# Antibody Fv variants against a Bacillota HPr domain

The target was an HPr domain-containing protein from Bacillota.

Target sequence: MKTVQVYLNSIQKVNSFSHELEQFDNDFDLVSGRYIVDAKSVMGIFSLDLNEPTTLNIHATDSEMGPILEAIKPYIVSEDPK

Starting Fv, numbered sequentially along each chain: VH: QVQLQESGPGLVKPSETLSLTCTVSGFSIMLYLIHWVRQAPGKGLEWLGVINPLGTPSYNTPFTSRLTISVDTSKNQFSLKLSSVTAADTAVYYCARSVQFVFDHWGQGTLVTVSS VL: EIVLTQSPDFQSVTPKEKVTITCRASQSVGDGLHWYQQKPDQSPKLLIKHASTLVSGIPSRFSGSGSGTDFTLTINSLEAEDAATYYCQQQDPDSSTFGQGTKLEIK

Folding the sequences together gives this model.
Amino acid sequence: MKTVQVYLNSIQKVNSFSHELEQFDNDFDLVSGRYIVDAKSVMGIFSLDLNEPTTLNIHATDSEMGPILEAIKPYIVSEDPK
Amino acid sequence: QVQLQESGPGLVKPSETLSLTCTVSGFSIMLYLIHWVRQAPGKGLEWLGVINPLGTPSYNTPFTSRLTISVDTSKNQFSLKLSSVTAADTAVYYCARSVQFVFDHWGQGTLVTVSS
Amino acid sequence: EIVLTQSPDFQSVTPKEKVTITCRASQSVGDGLHWYQQKPDQSPKLLIKHASTLVSGIPSRFSGSGSGTDFTLTINSLEAEDAATYYCQQQDPDSSTFGQGTKLEIK
């Protein structure tokens, strides 16, 4: 399992992010504090507070991880947020 | 400041369609779920349904055949239509915003009376 | 569907009294149980979120406890303005349910 921070602060980002993940048969969780939702569920994503970055848990093997990270790269938060 | 305001006709005839609008301000509708809840006079709160910013709704089971919830993001408006109404549909109708699975802001409510 | 059952349905109370309202869920909701106050002719108002978190601006005489299926709202020293109907609520991404309500009146 690998974790990254994503920032899904628009309708377009939520829609395209969910679509990108649907091409993979893996499990993905979005985590915001006490809440865990299926990252493929648009209704679940909008249940979270999207004004802040959220944590994505990626359940994948090492060989699967590269393609997944490349597909969602536009949504991953830079390490130096201000 | 976050505001939600329901509007629509206060009187609807039986068998017709009840149509309401929820106008929102003070927050981006593009990041939140909007719900509809109603309350018959002297009764409890009854959840009707929810809609996401992409326009996909989910309805409470008893209402799936009669209820339509929609959004117009260009107008910051959500709509509720309930078809084939009877006196049992007389209620105060609320729209409410949810985040983190709670209703943190409610409209003031609008009473709809179904009467001949 | 998750059913929330409140107790009591009605309670007549005296100011300064400690009041306890319960809510039971038909299946576990973790801490995902929330409390609202509704005064006559007003919209519901959020009091307690996530079982025990007091919302900003709500008097400290209100508190919540519980997890899983059994939840309690407590008003430690009742004031006259607390006469209202109280609802518990739970929500998942696609649905929500309310308890039937508990009405508090001042003696």
């Amino acid at each position: 399992m690998k974790t990254v921070q994503v920032y899904l602060n628009s309708i377009q980002k939520v829609n395209s992010f969910s679509h990108e993940l649907e091409q993979f048969d893996n499990d993905f969780d979005l985590v915001s504090g006490r809440y865990i939702v299926d990252a493929k569920s648009v209704m679940g994503i909008f249940s979270l507070d999207l004004n802040e970055p959220t944590t994505l848990n990626i359940h994948a093997t090492d060989s699967e991880m590269g393609p997944i990270l490349e597909a969602i790269k536009p949504y991953i938060v830079s390490e130096d947020p201000k | 400041q976050v505001q939600l305001q329901e509007s629509g006709p206060g009187l609807v005839k039986p068998s017709e369609t009840l149509s309401l609008t929820c106008t929102v301000s003070g927050f981006s509708i593009m990041l939140y779920l909007i719900h509809w809840v109603r309350q018959a006079p002297g009764k409890g709160l009854e959840w009707l349904g929810v809609i996401n910013p992409l326009g996909t709704p989910s309805y409470n089971t008893p209402f799936t055949s009669r209820l339509t919830i929609s959004v117009d993001t260009s107008k910051n408006q959500f709509s509720l239509k309930l078809s084939s109404v009877t006196a049992a549909d007389t209620a105060v109708y609320y729209c409410a915003r949810s985040v983190q699975f709670v209703f943190d802001h409610w409209g003031q409510g609008t009473l709809v009376t179904v009467s001949s | 569907e998750i059913v929330l059952t409140q107790s009591p349905d009605f309670q007549s109370v005296t100011p300064k009294e400690k009041v306890t309202i319960t809510c039971r869920a038909s299946q576990s909701v973790g801490d995902g149980l929330h409390w609202y106050q509704q005064k006559p002719d007003q919209s519901p108002k959020l009091l307690i979120k996530h079982a025990s978190t007091l919302v900003s601006g709500i008097p400290s005489r209100f508190s919540g406890s519980g997890s899983g299926t059994d939840f309690t709202l407590t008003i430690n020293s009742l004031e006259a303005e607390d006469a209202a109907t109280y609802y518990c609520q739970q929500q998942d991404p696609d649905s929500s349910t309310f308890g039937q309500g508990t009405k508090l009146e001042i003696k």

All structures and binding outcomes described here were computed, not measured.

## CDR-H2 and the target's helical face

The first step, heavy-chain L54->H/T56->W/S58->T, ranked far worse than the starting design, which remained the reference. Heavy-chain L54 had nestled among target I11, N15, V42 and F46, a mostly hydrophobic helical patch, while T56 and S58 only grazed target M43. The variant could not be placed reliably. A polar histidine may suit that patch poorly, though the bulky tryptophan could also have been responsible.

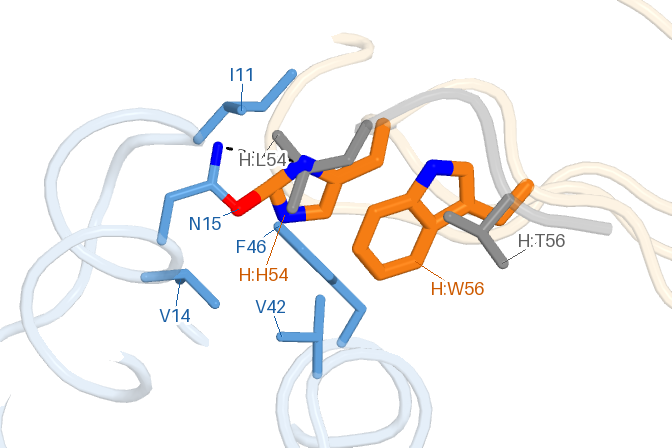
Heavy-chain L54->H/T56->W near target I11, N15, V42 and F46, with old side chains gray, new ones orange and target residues blue. Here and below, any dashes link polar atoms that lie close in one sampled model; the text counts only contacts that most of the models share.

Heavy-chain S58->I with light-chain D31->S/P93->A gave a poorer predicted binder. The isoleucine reached target M43, but light-chain S31 gave up the salt bridge to target R34, and A93 kept little of the proline's packing against target M43 and G44. Smaller shifts occurred elsewhere, including heavy-chain L54 leaving target V42. The light-chain losses probably outweighed the gains.

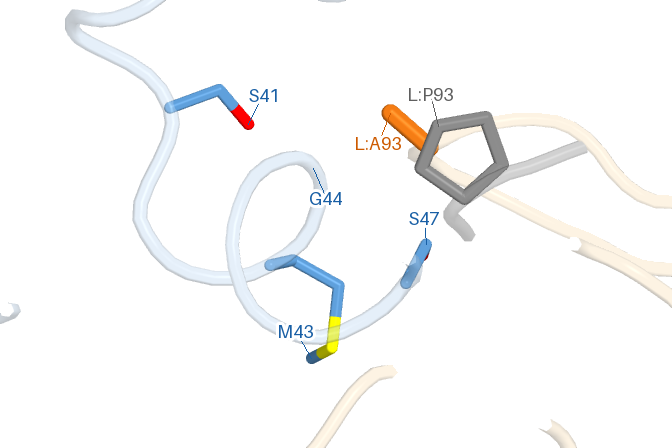
Light-chain P93->A beside target S41, M43, G44 and S47.

## CDR-H1 and the surface around target I11

Heavy-chain M30->D, made alone, came out far ahead in the prediction and became the reference. Both side chains lay against target I11, and the only new contact was elsewhere, between heavy-chain F101 and target V37. The contacts did not explain so large an effect. Perhaps this CDR-H1 position is partly exposed, so that a short polar residue suits it better than a long hydrophobic one.

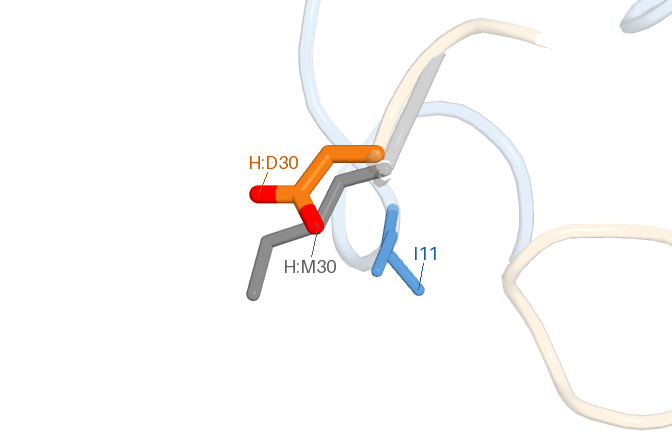
Heavy-chain M30->D next to target I11.

With heavy-chain L31->V/F101->W and light-chain H50->Y, predicted affinity fell sharply. The valine kept the contacts with target N9 and L50 and added S10. The tryptophan stayed on target Y35 and V37 but left S47, while light-chain Y50 rested on target R34 and Y35 without the histidine's hydrogen bond to Y35. Two enlarged rings around the same target tyrosine may have fitted badly, although no substitution was tested separately.

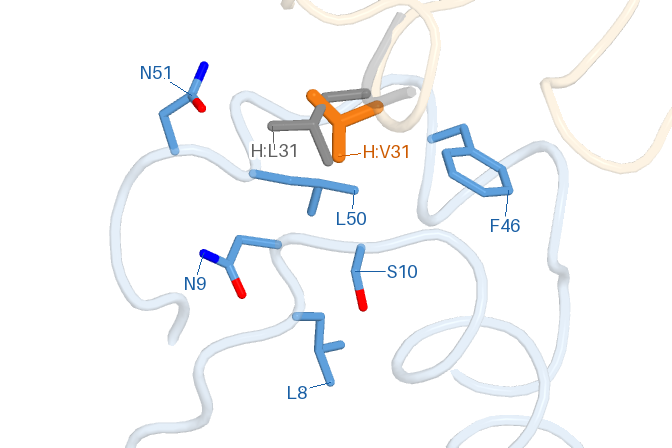
Heavy-chain L31->V among target N9, S10, F46, L50 and N51.

Heavy-chain N52->L/P53->K with light-chain P93->S was predicted to be very harmful. In the reference, heavy-chain N52 touched target M43 and F46, heavy-chain P53 touched target I11 and F46, and light-chain P93 covered target M43 and G44. No dependable model of the new complex emerged. Removing two prolines could have loosened both loops, and the lysine would have brought a charge to a nonpolar surface.

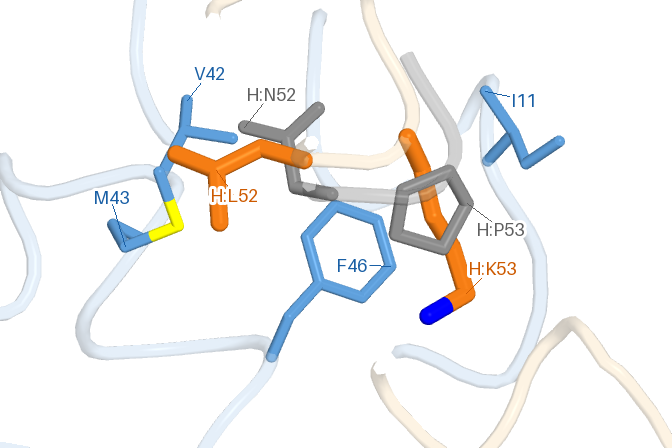
Heavy-chain N52->L/P53->K laid onto the reference pose, with target I11, V42, M43 and F46.

## The loops around target R34 and Y35

The next step, heavy-chain I34->V/P57->T with light-chain Q91->E, ranked worse. Neither heavy-chain position had much contact with the target before or after. The glutamate gained packing and a hydrogen bond with target Y35, and heavy-chain T56 met target M43. However, light-chain P93 came away from target M43 and G44, and heavy-chain F101 from target V37. The new polar contact may have come at the price of shifting CDR-L3.

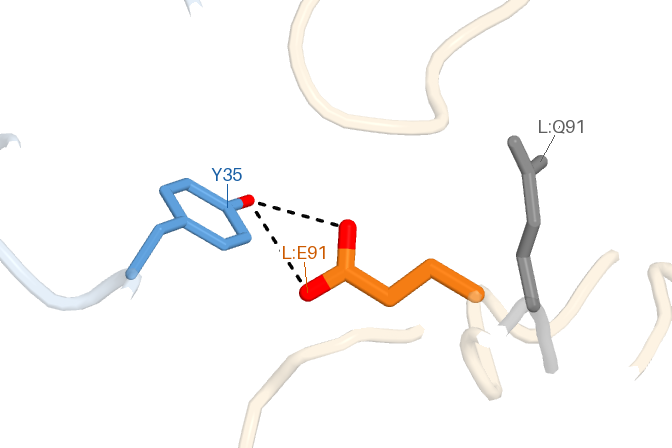
Light-chain Q91->E beside target Y35.

Heavy-chain D30->M/P57->A with light-chain G32->Y came out behind in the prediction. Where the glycine had made no lasting contact, the tyrosine lay against target R34 and Y35 and hydrogen-bonded to the R34 backbone. Heavy-chain position 57 stayed marginal, and position 30 still touched target I11. Because D30->M undid a substitution that had been predicted to help greatly on its own, it was the likeliest cause.

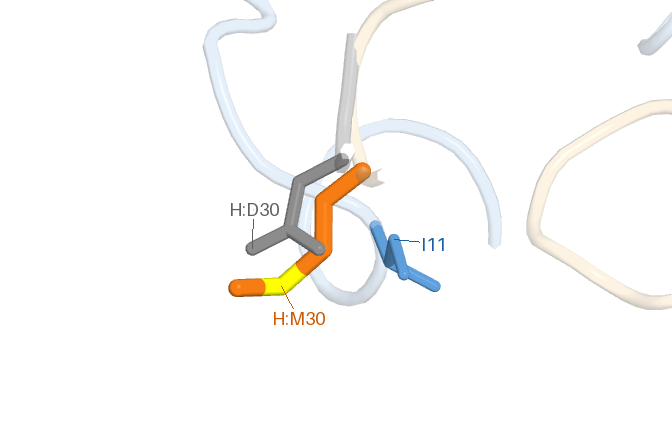
Heavy-chain D30->M next to target I11.

Heavy-chain D30->L/S58->G with light-chain H50->R was a much poorer predicted binder. The arginine still contacted target R34 and Y35, but it lost the hydrogen bond to Y35 and put a positive charge close to that of R34. Repulsion probably contributed, as may the return of a hydrophobic residue at heavy-chain 30, still against target I11. The glycine, like the serine before it, only brushed target M43.

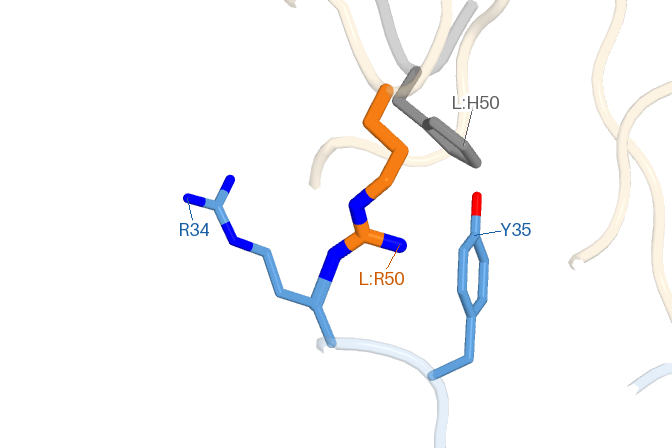
Light-chain H50->R beside target R34 and Y35.

## The CDR3 loops and target M43 to D49

Predicted affinity fell steeply with heavy-chain N52->Y/P57->F/Q100->Y. Heavy-chain Q100 had held CDR-H3 against target Y35, through packing and a backbone hydrogen bond, and had paired its main chain with that of target S47. Heavy-chain N52 had sat on target M43 and F46, with P57 at the fringe. The variant's placement was uncertain, so crowding by three new aromatic rings is only a plausible reading.

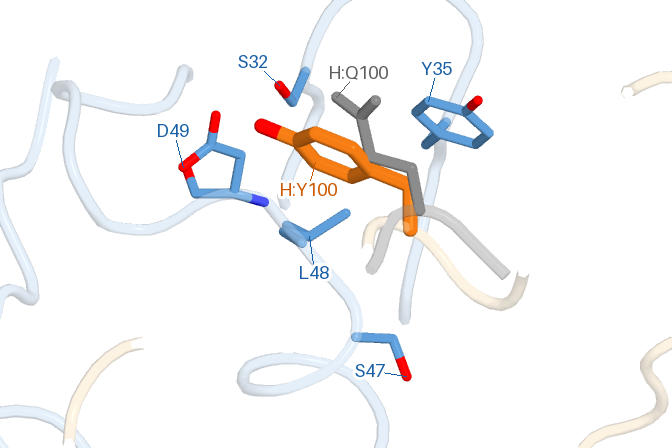
Heavy-chain Q100->Y laid onto the reference pose, with target S32, Y35, S47 and D49.

Heavy-chain L33->V with light-chain P93->F/D94->Y ranked far worse. The leucine had spanned target M43, F46 and S47, whereas the shorter valine reached only F46. Light-chain F93 kept target G44 but exchanged M43 for V37, and heavy-chain V50 also lost target M43. Although light-chain Y94 touched that methionine as the aspartate had, thinner packing over the helix seems a reasonable explanation.

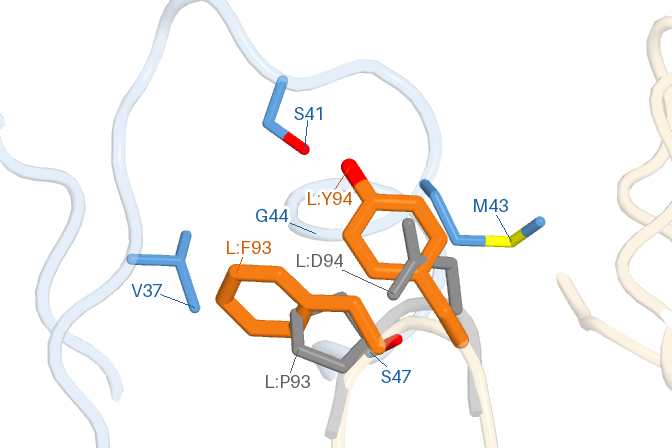
Light-chain P93->F/D94->Y near target V37, M43, G44 and S47.

Heavy-chain D30->I/P53->T/L54->H came out far behind in the prediction. All three original residues had touched target I11, and the proline and leucine also covered target F46. As in the earlier step containing L54->H, the complex could not be modelled with confidence. This again suggested that the helical patch prefers nonpolar partners, though the histidine was never tried alone.

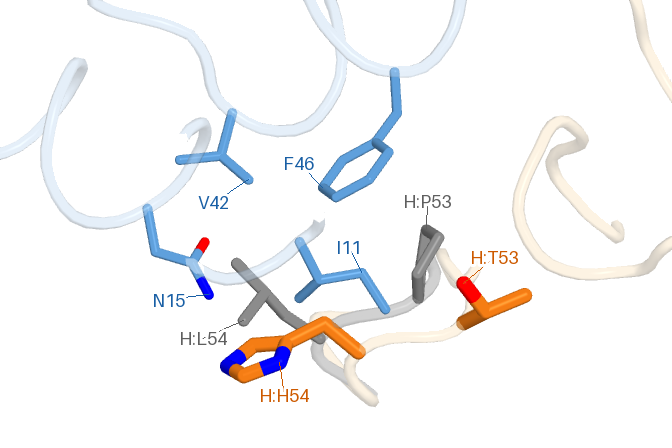
Heavy-chain P53->T/L54->H near target I11, N15, V42 and F46.

Heavy-chain V99->L with light-chain Q91->L/D92->R was predicted to be helpful, and all three substitutions passed into the new reference. The heavy-chain leucine lay against target D49, as the valine had, and neither light-chain position made a persistent target contact before or after. The contacts therefore left the gain unexplained. A closer fit at target D49 or an indirect effect on CDR-L3 is possible.

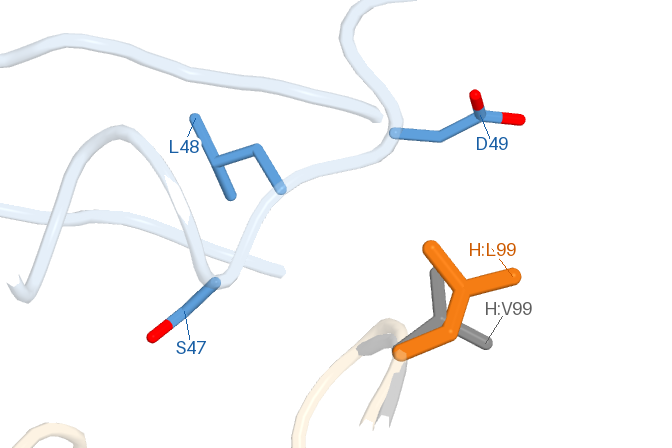
Heavy-chain V99->L beside target S47, L48 and D49.

## The heavy-chain loops over target F46 and S47

Against this reference, heavy-chain L33->V/N52->V/Q100->S ranked worse. Heavy-chain V33 kept target F46 but lost S47, while V52 preserved the contacts with target M43 and F46. The serine retained the main-chain bond to target S47 and made a backbone hydrogen bond with target Y35, but no longer packed against it. Shortening positions 33 and 100 may have cost more than was recovered by new contacts from heavy-chain L31 to target N51 and heavy-chain T56 to target M43.

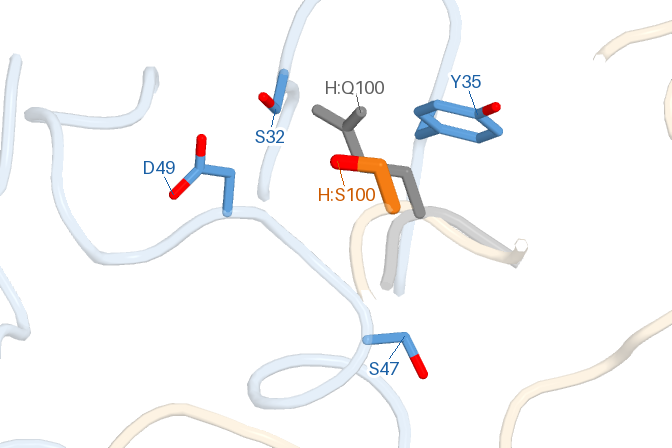
Heavy-chain Q100->S among target S32, Y35, S47 and D49.

Heavy-chain L33->W/S58->I/L99->Y was predicted to be strongly harmful. Heavy-chain L33 had rested on target F46 and S47, and L99 on target D49, with S58 hardly involved. The variant had no trustworthy binding geometry. The large rings may have overfilled spaces that leucine fitted, which, together with the valine variants, hinted at a narrow size preference at heavy-chain 33.

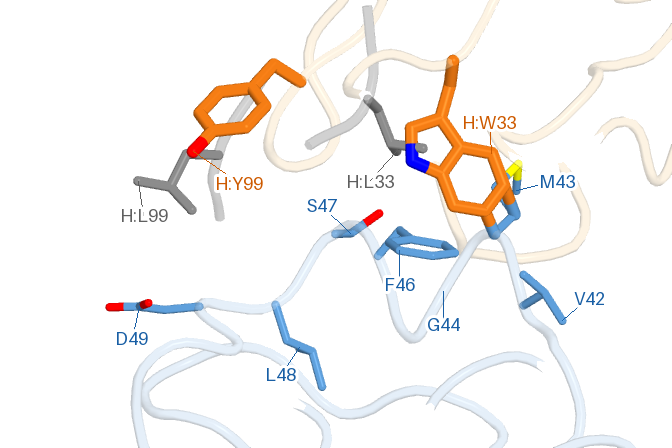
Heavy-chain L33->W/L99->Y near target M43, F46, S47 and D49.

Heavy-chain D30->S/N52->D/F101->G was predicted to be harmless, ranking about level with the reference, which was kept. The serine stayed on target I11 and the aspartate on target M43 and F46, but the glycine gave up most of the ring's contact with target Y35, V37 and S47. Light-chain H50 lost its packing on target R34 and its hydrogen bond to Y35, and heavy-chain L54 left target V42. New contacts may have compensated: heavy-chain Q100 hydrogen-bonded to target S32, heavy-chain S58 met target M43, and light-chain P93 reached target S47.

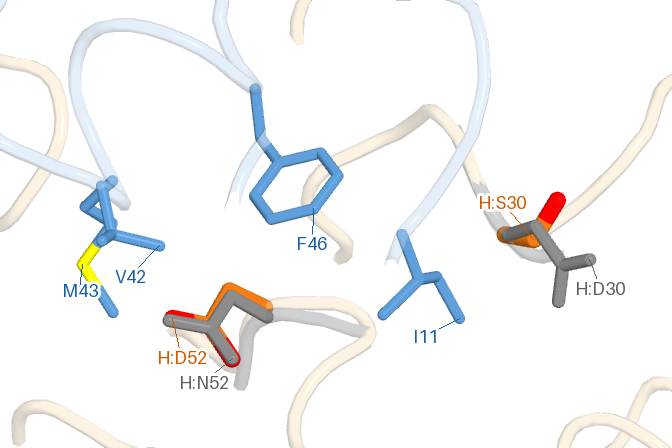
Heavy-chain D30->S/N52->D near target I11, V42, M43 and F46.

## The whole interface

The best design carried heavy-chain M30->D/V99->L and light-chain Q91->L/D92->R. It ranked far better than the start, and its interface was predicted with confidence.

Final sequence: VH: QVQLQESGPGLVKPSETLSLTCTVSGFSIDLYLIHWVRQAPGKGLEWLGVINPLGTPSYNTPFTSRLTISVDTSKNQFSLKLSSVTAADTAVYYCARSLQFVFDHWGQGTLVTVSS VL: EIVLTQSPDFQSVTPKEKVTITCRASQSVGDGLHWYQQKPDQSPKLLIKHASTLVSGIPSRFSGSGSGTDFTLTINSLEAEDAATYYCQQLRPDSSTFGQGTKLEIK

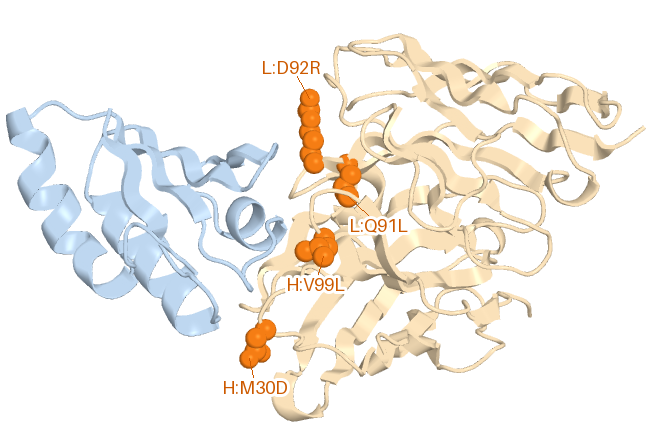
The final complex, with the target pale blue, the binder pale orange and side chains that differ from the start as orange spheres.

The predictions favor medium-sized nonpolar residues over the target's helical face of I11, V42, M43 and F46: leucine at heavy-chain 33 and 54, and proline at heavy-chain 53 and light-chain 93. At heavy-chain 30, beside target I11, they favor a small polar residue. Aspartate there has the only support from an isolated substitution, and serine was tolerated in combination.

Around target R34 and Y35, the favored arrangement has light-chain D31 forming a salt bridge and light-chain H50 supplying a compact, hydrogen-bonding ring. In the heavy chain, Q100 links target Y35 and S47, L99 lies on target D49, and L31 and Y32 meet the target loops at N9, L50 and N51. Heavy-chain F101 adds packing, but its ring was dispensable in one combination.

The predictions argue against long hydrophobic residues at heavy-chain 30, polar or charged replacements at heavy-chain 53 and 54, a positive charge beside target R34, and bigger aromatic rings at positions that are already packed. Most of these cautions rest on grouped substitutions. An added contact was also no guarantee of a better rank, so each is best weighed against what the rest of the interface gives up.